User: The target is the DUF4291 domain-containing protein.

Target sequence: MVALRQIRAQYDDRTIVVYQAYSSAIAEPALRAGTFVPPFSFGRMTWIKPSFLWLMHRSNWARKPGQERILAVRITREGWEEALSQAVLTTSHPDRVAQAPVHVQWDPERSLRGAALNHYSIQVGVGRGLIERYAKEWVVGITEVTSQARKAAELAQGGRAEKAKRLLPPERPYPVPRATAQRLDIDG

Starting minibinder: GLSKETRDMLREIRILLFYGYDEEAFKLIFKLLEKVPDKDKERVYELINDLQDVPDSFENLLQ

Predicted starting complex, target first:
């Protein structure tokens, strides 16, 4: 049974995995450097998503222009939790959202087949004032998972859903402090 | 399709997001979502998400 709005992620004691999808022009230098570097933009908000399937929905399984490379970005839990501590929901009063350094957006989670589920996935918008810290202090490493994403899509399309599920990352409930849960409408 | 007014607002939002004018962009996003007809709200919401993810590729998404 999955709570309506719960952070689910792959994480260990010190780090959490979030997903981002970019073109080769952005992804290649980032993979070589182990973190984001130009031409990645430090001048605007960057959205990060702990749900692999939500990122697949957003990128159309790595087929959308500009989102052909799927990056599993491992960041410190300390940085992730600092971002959440500064976050406001995008459904809050417009003036509050507009001035917040971090945004949280809840969208329906997606199944392997792209169907909207009856529970939600978190997206976190890291504002431009934090992007340098994100890249230089929070990112621990970047792994490309484009081939895994495409393999999972092929298996799901071919009626091999059980095999496709085995390629999905092991995402589980991520605990947050009560004050954070209340501010961000997190159920568990 | 989307009305010319809606497409023009999406292009303005794109520019604001691309250059990091987040406060202005989100105020315009709220205005657009209030104004757009109910039949178009889901499509416009998805396009706004696309702009947040990949503002450089936006024109391809309007086609």
């Amino acid at each position: 049974m999955v709570a309506l709005r719960q952070i689910r992620a792959q994480y260990d004691d010190r780090t959490i995995v979030v997903y981002q999808a970019y073109s080769s022009a952005i992804a290649e230098p980032a993979l070589r450097a182990g973190t984001f570097v130009p031409p990645f933009s430090f001048g605007r908000m960057t959205w990060i998503k702990p749900s692999f399937l939500w990122l697949m929905h957003r990128s159309n399984w790595a087929r959308k222009p500009g989102q052909e490379r799927i990056l599993a970005v491992r960041i410190t839990r300390e940085g992730w939790e600092e971002a959440l501590s500064q976050a406001v929901l995008t459904t809050s009063h417009p003036d509050r959202v507009a001035q917040a350094p971090v945004h949280v957006q809840w969208d329906p989670e997606r199944s392997l087949r792209g169907a909207a589920l009856n529970h939600y996935s978190i997206q976190v918008g890291v504002g431009r004032g934090l992007i340098e810290r994100y890249a230089k202090e929070w990112v621990v490493g970047i792994t490309e998972v484009t081939s895994q994403a495409r393999k999972a899509a092929e298996l799901a399309q071919g009626g091999r859903a059980e095999k496709a599920k085995r390629l999905l990352p092991p995402e589980r409930p991520y605990p947050v402090p009560r004050a954070t849960a209340q501010r961000l409408d997190i159920d568990g | 399709g989307l009305s010319k007014e809606t497409r023009d607002m999406l292009r303005e939002i794109r520019i604001l997001l691309f250059y990091g004018y987040d406060e202005e962009a989100f105020k315009l996003i709220f205005k657009l979502l209030e104004k757009v007809p109910d039949k178009d709200k889901e499509r416009v919401y998805e396009l706004i998400n696309d702009l947040q993810d990949v503002p450089d590729s936006f024109e391809n998404l309007l086609q």

Every structure and binding outcome here is computed rather than measured.

What does p.Gln52Arg do to the binder?

Reply: Gln52, in the binder's third helix, rests against target Trp47. Predicted binding is essentially unchanged, so the starting sequence remains the working design. Arginine keeps that contact and hydrogen-bonds to target Gln105, while binder Asp56 gains a salt bridge to target Arg44, all without evident benefit.

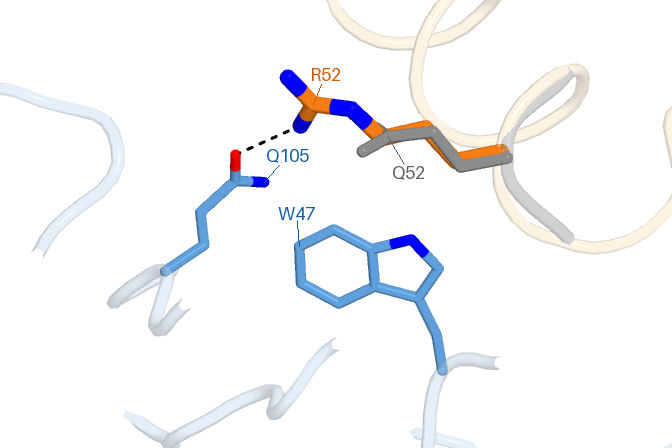
Binder p.Gln52Arg beside target Trp47 and Gln105, with the old side chain gray, the new one orange and target residues blue. The close-ups each come from a single predicted structure, whose polar contacts are dashed; the description keeps to bonds found in a majority of the models.

User: What about p.Leu17Thr?

Reply: Leu17, in the first helix, only grazes target Arg44. The variant is predicted to bind far more weakly. It has no reliable placement on the target, which so marginal a contact does not explain.

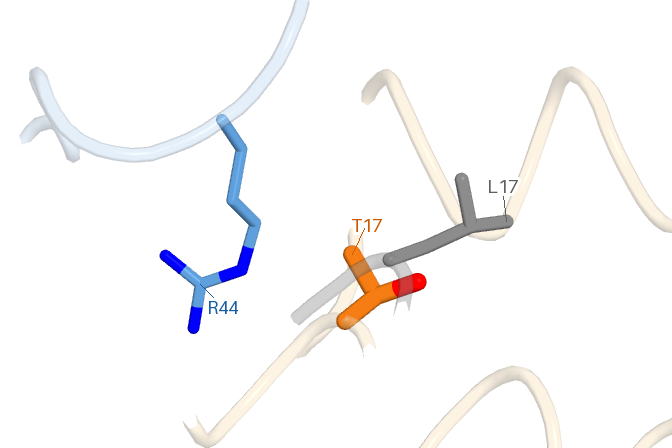
Binder p.Leu17Thr near target Arg44.

User: And p.Asp53Leu?

Reply: Asp53, in the third helix, forms salt bridges with target Lys49 and Arg58. This variant comes out far behind in the prediction, with no dependable binding arrangement. Leucine cannot pair with either positive charge and probably suits this polar spot poorly.

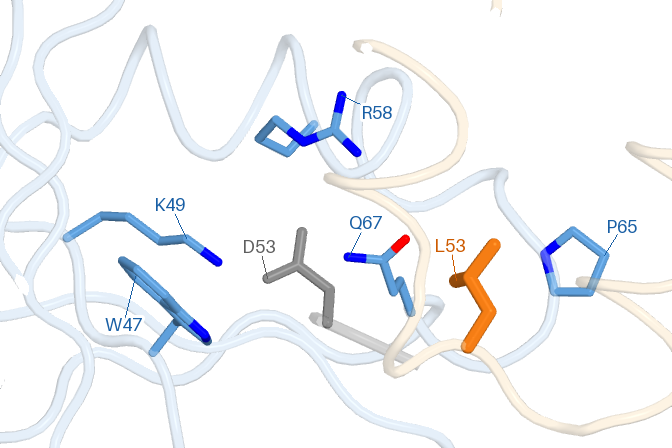
Binder p.Asp53Leu among target Trp47, Lys49 and Arg58.

User: How does p.Asn49Thr fare?

Reply: Asn49, on the same helix, lies against target Arg58 and hydrogen-bonds to target Gln105. Much weaker binding is predicted, and the complex is too uncertain to assign contacts. Threonine branches close to the backbone, which may cost both reach and helix stability.

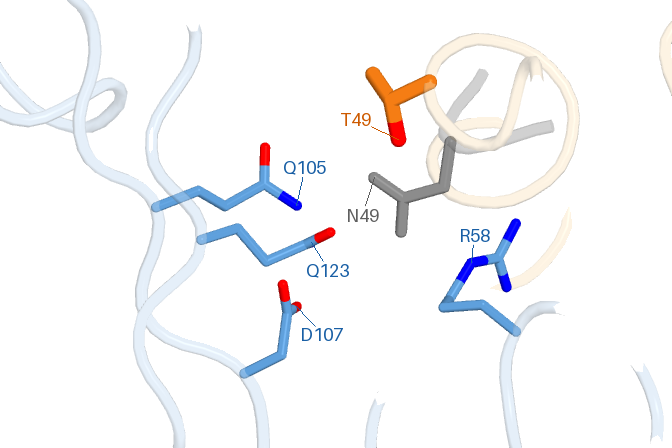
Binder p.Asn49Thr with target Arg58, Gln105 and Asp107.

User: What happens with p.Lys27Leu/p.Gln52Arg/p.Gln63Asn?

Reply: Lys27, in the second helix, touches target Ala98, Gln52 meets target Trp47, and the terminal Gln63 has no lasting contact. The variant is predicted to bind more tightly and becomes the working design.

Leu27 covers target Pro94 as well as Ala98, Arg52 adds its hydrogen bond to target Gln105, and Asn63 stays free. Binder Phe26 trades target Met45 for Pro94, while binder Asp22 settles against target Arg44 and Met45. Since Arg52 alone makes little difference, leucine on a nonpolar patch is a plausible contributor, though its effect is not isolated.

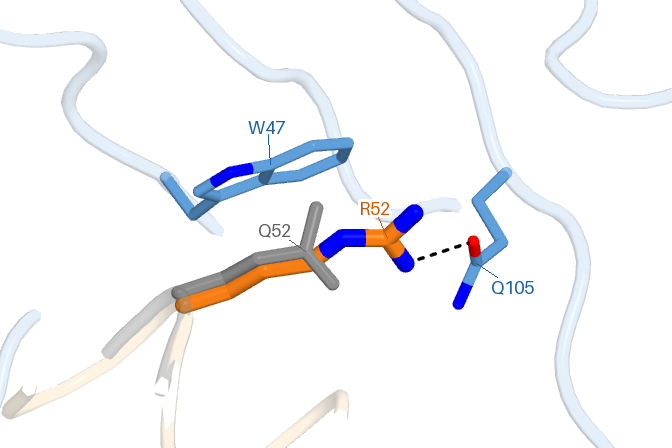
Binder p.Gln52Arg with target Trp47 and Gln105.

User: What of p.Asp22Glu/p.Asp53Thr/p.Pro55Glu?

Reply: Asp22, in the second helix, touches target Arg44 and Met45, hydrogen-bonds to the latter's backbone and pairs with target Arg128. Asp53 pairs with target Lys49 and Arg58, and loop residue Pro55 leans on target Arg44. The prediction puts this combination far behind.

The binder shifts position. Glu22 preserves the aspartate's contacts, Thr53 exchanges the salt bridges for contact with target Trp47, and Glu55 hydrogen-bonds to target Tyr22 and the Trp47 backbone. Losing the charge at 53 may hurt, as the leucine variant suggests, but so may losing proline's rigidity.

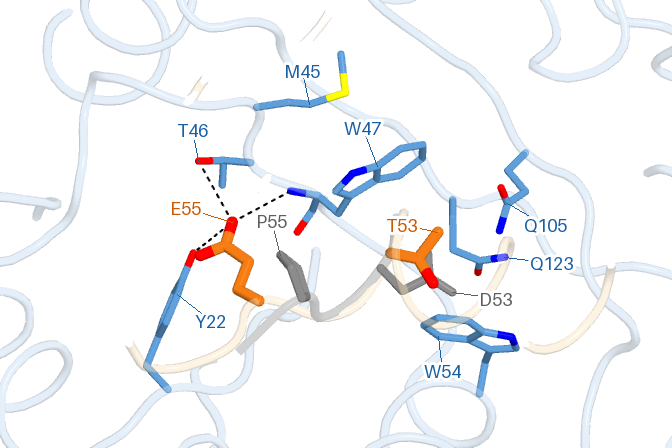
Binder p.Asp53Thr/p.Pro55Glu with target Tyr22, Met45 and Trp47.

User: And p.Leu17Ala/p.Asn49Leu/p.Asp50Ser?

Reply: Leu17 brushes target Arg44, Asn49 contacts target Arg58 and Gln105, and Asp50, in the third helix, forms salt bridges with target Arg58 and Lys64. This variant is predicted to bind much more weakly. No trustworthy complex emerges. Removing an acid from a basic patch could be responsible, but the substitutions cannot be separated here.

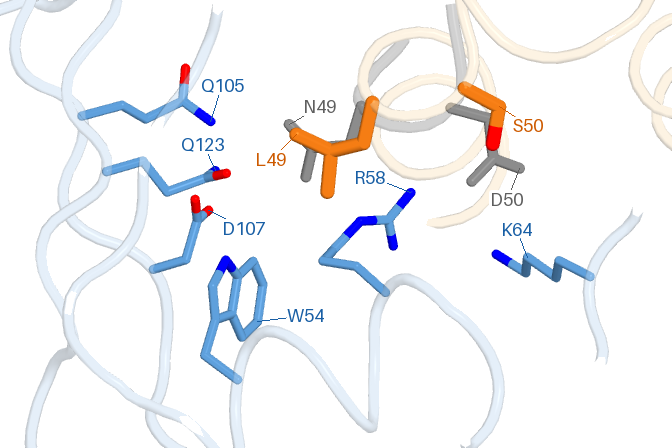
Binder p.Asn49Leu/p.Asp50Ser near target Trp54, Arg58 and Lys64.

User: What does p.Leu17Thr do in the present working design?

Reply: Leu17 still just skims target Arg44. This time the prediction is about level, and leucine stays. Threonine makes the same faint contact. Binder Val54 gains target Gly66, while binder Asn49 and Asp53 lose their respective packing and salt bridge with target Arg58. The earlier penalty apparently depends on the surrounding sequence.

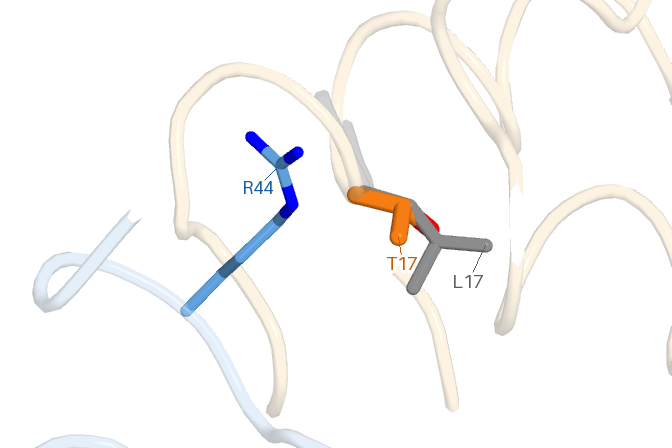
Binder p.Leu17Thr beside target Arg44.

User: How about p.Glu46Arg?

Reply: Glu46, in the third helix, hydrogen-bonds to target His57 and holds target Arg58 through a salt bridge and a backbone hydrogen bond. Predicted binding is far weaker. Arg46 loses those interactions and sits near target Arg110, so repulsion probably replaces attraction. Binder Asp22 and Phe26 also lose some packing.

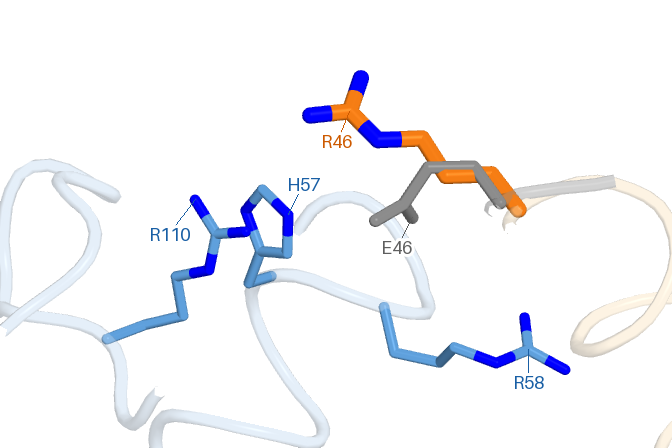
Binder p.Glu46Arg among target His57, Arg58 and Arg110.

User: What comes of p.Glu23Lys/p.Tyr45Arg/p.Val54Phe?

Reply: Glu23, in the second helix, touches target Ala98 and pairs with target Arg128. Tyr45, in the third, hydrogen-bonds to target Gln105 and Asp107, and loop residue Val54 meets target Gln67. The variant comes out behind in the prediction.

Lys23 keeps only the alanine contact, Arg45 has no steady partner, and Phe54 adds target Ala21. Binder Asp22 and Phe26 again lose packing. The missing tyrosine hydrogen bonds are a reasonable suspect, although that substitution is not tested alone.

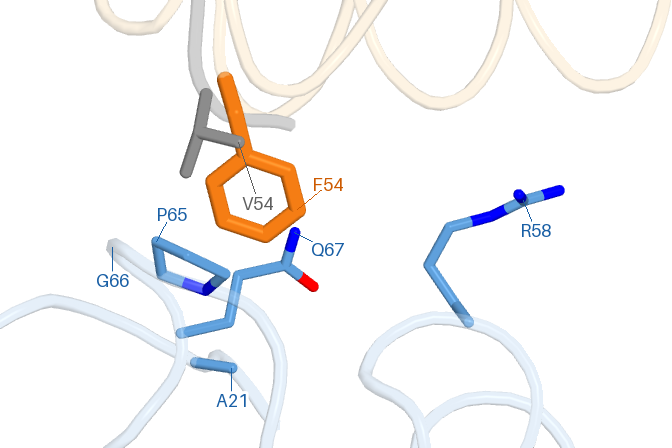
Binder p.Val54Phe with target Ala21, Gly66 and Gln67.

User: And p.Asn49Leu by itself?

Reply: Asn49 lies against target Arg58 and hydrogen-bonds to target Gln105. With leucine, the binder is predicted to bind more tightly, so this becomes the working design.

Leu49 gives up the hydrogen bond and nestles against target Trp54 and Arg58. Binder Asp50 adds packing with target Lys64, while binder Asp53 loses its bridge to target Arg58. Leucine favors helices and reaches farther than threonine, which may let it cover the tryptophan ring. The earlier combination containing it therefore probably suffers from the accompanying substitutions.

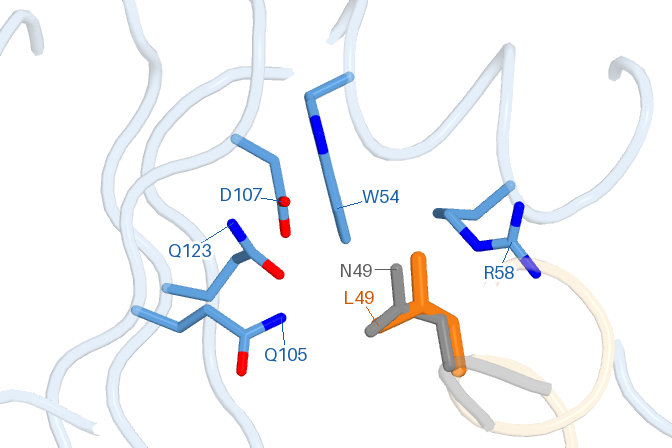
Binder p.Asn49Leu beside target Trp54, Arg58 and Gln105.

User: What about p.Phe26Ser/p.Arg52Trp/p.Ser57Tyr?

Reply: Phe26, in the second helix, sits among target Pro94, Val97, Ala98 and His103. Arg52 lies on target Trp47, with hydrogen bonds to target Arg44, Gln105 and Gln123. Loop residue Ser57 skims target Pro65 and Gly66. Together the substitutions fall far behind in the prediction.

Ser26 retains only target Ala98, Trp52 touches target Met45 and Trp47 without those hydrogen bonds, and Tyr57 rests on target Ser23, Pro65 and Gly66. The added packing seemingly cannot make up for the lost phenyl ring and polar contacts.

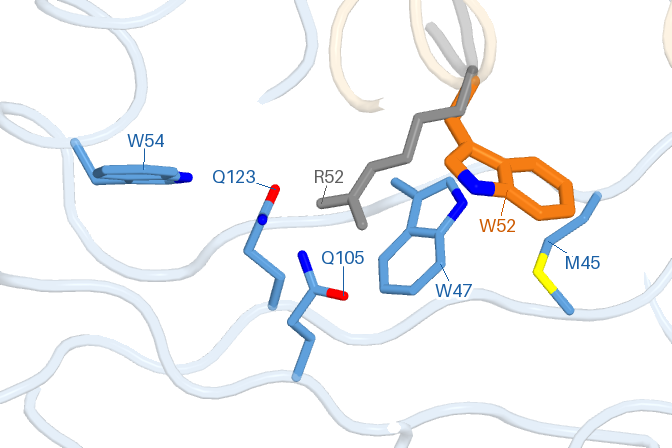
Binder p.Arg52Trp with target Met45, Trp47 and Gln105.

User: How does p.Phe30Ser/p.Glu46Asp/p.Asp50Phe do?

Reply: Phe30, in the second helix, touches target Pro94. Glu46 and Asp50 both pair with target Arg58, and Asp50 also with target Lys64. The variant is predicted to bind far more weakly, and its placement is unresolved. Both variants that remove Asp50 behave this way, hinting that its charge matters, though each carries other substitutions.

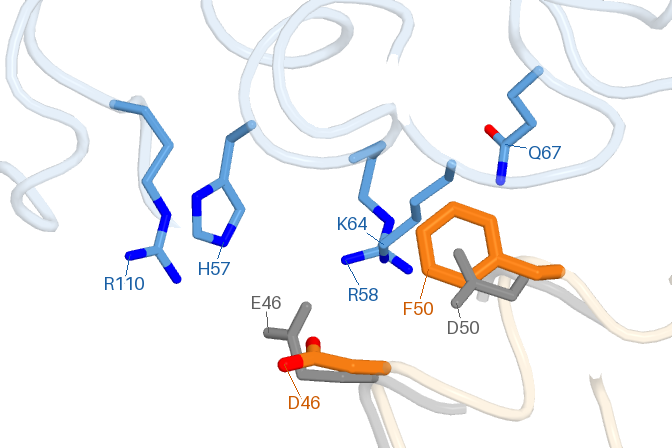
Binder p.Glu46Asp/p.Asp50Phe near target His57, Arg58 and Lys64.

User: And p.Phe30His/p.Ser57Val/p.Leu61Tyr?

Reply: Phe30 rests on target Pro94, Ser57 grazes target Pro65 and Gly66, and Leu61, in the fourth helix, has no persistent contact. This variant comes out ahead in the prediction and is carried forward as the working design.

His30 and Val57 keep much the same contacts as their predecessors. Tyr61 lies against target Lys64 and Pro65 and hydrogen-bonds to target Gln67 and the Pro65 backbone. A ring tipped with a hydroxyl seems well suited to this target loop, though the gain belongs to the combination.

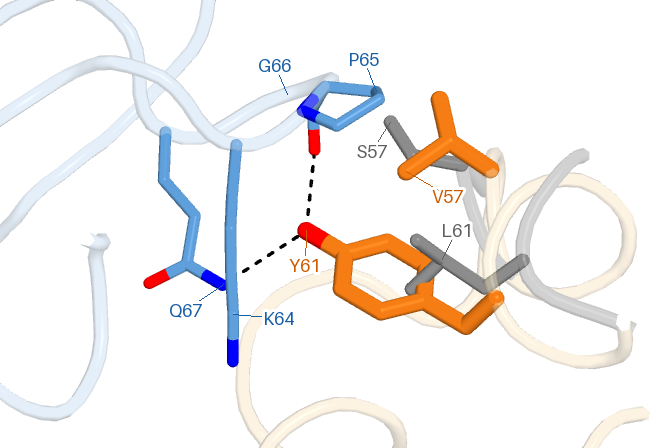
Binder p.Ser57Val/p.Leu61Tyr along target Lys64, Pro65, Gly66 and Gln67.

User: What does p.Phe26Gln do?

Reply: Phe26 contacts target Pro94, Val97, Ala98 and His103. Replacing it leaves the variant far behind in the prediction. Gln26 scarcely reaches target Thr90 and Val97, and binder Asp22 and Leu27 lose packing with target Arg44 and Ala98, respectively. As with serine, a polar side chain appears unable to cover this largely nonpolar patch.

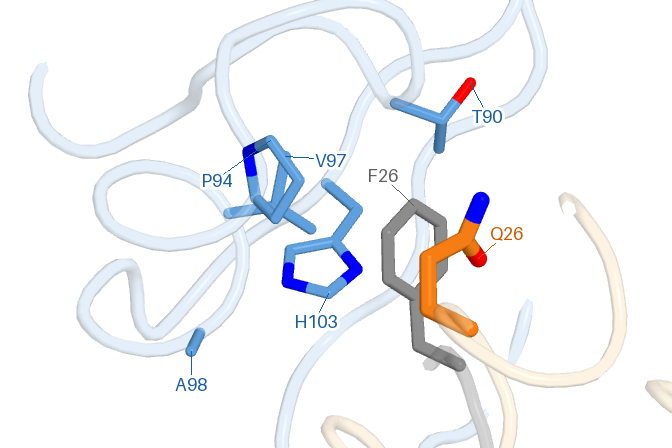
Binder p.Phe26Gln among target Pro94, Val97, Ala98 and His103.

User: What happens with p.Asp22Lys?

Reply: Asp22 touches target Arg44 and Met45, hydrogen-bonds to the Met45 backbone and pairs with target Arg128. Much weaker binding is predicted, with no credible bound arrangement. Lysine cannot accept a hydrogen bond and would bring positive charge near the arginines, probably making it a poor match.

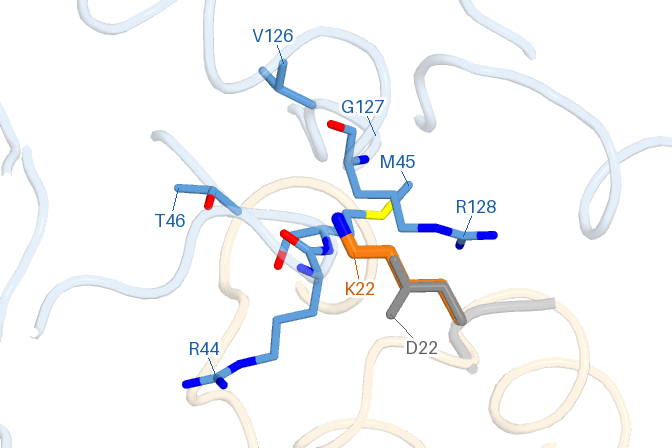
Binder p.Asp22Lys with target Arg44, Met45 and Arg128.

User: And p.Glu23Lys/p.Leu33Met/p.Glu46Asp?

Reply: Glu23 contacts target Ala98 and Arg128, Leu33 in the second helix has no stable target partner, and Glu46 pairs with target Arg58. Predicted binding hardly moves, so the working design stands.

Lys23 touches target Ala98 and Gln99, Met33 stays clear, and Asp46 preserves the salt bridge. Neither binder position 22 nor 23 now pairs with target Arg128, so those bridges appear dispensable here. This also suggests that Lys23 and Asp46 are not the main liabilities in their earlier combinations.

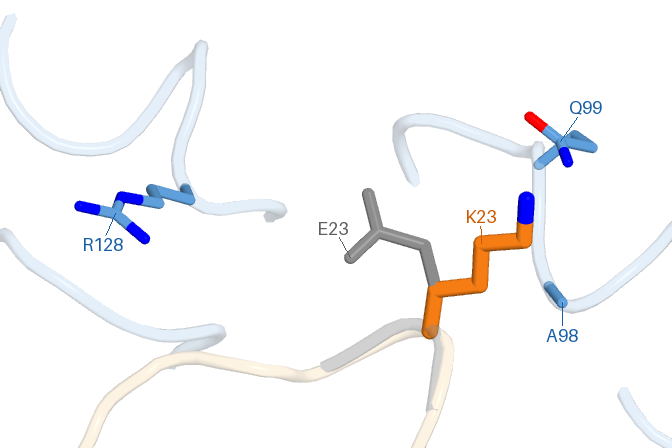
Binder p.Glu23Lys near target Ala98, Gln99 and Arg128.

User: Which design is best overall, and what does this target want from a binder?

Reply: The best carries p.Lys27Leu/p.Phe30His/p.Asn49Leu/p.Gln52Arg/p.Ser57Val/p.Leu61Tyr/p.Gln63Asn. It is predicted to bind far more tightly than the start, with a confidently modelled interface.

Final sequence: GLSKETRDMLREIRILLFYGYDEEAFLLIHKLLEKVPDKDKERVYELILDLRDVPDVFENYLN

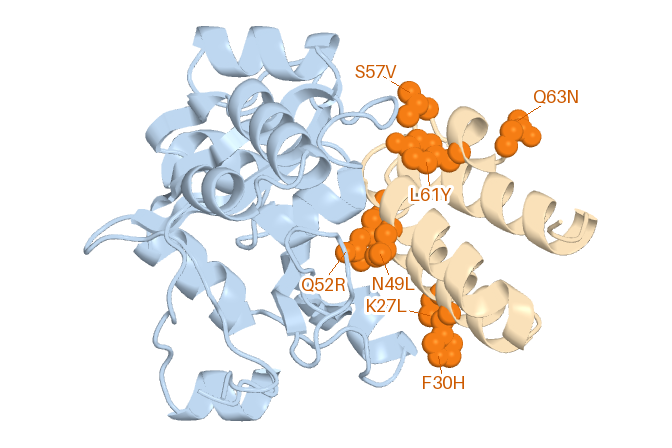
The final complex, with the target pale blue, the binder pale orange and side chains that differ from the start as orange spheres.

The predictions favor nonpolar packing flanked by acids. Single substitutions most clearly support binder Phe26 on the patch around target Pro94 and Val97, Leu49 against target Trp54 and Arg58, and acids at binder positions 22, 46 and 53, facing the target's Met45 backbone, Arg58 and Lys49, respectively.

Combined substitutions give less direct support to binder Leu27 on the nonpolar patch, Asp50 by target Arg58 and Lys64, Tyr45 bonding to target Gln105 and Asp107, and Tyr61 on the loop around target Pro65. Binder position 23 appears to tolerate either charge, and 52 takes glutamine or arginine.

The predictions argue against positive charge at binder position 22 or 46, removing the acid at 53 and probably 50, serine or glutamine at 26, and threonine at 49.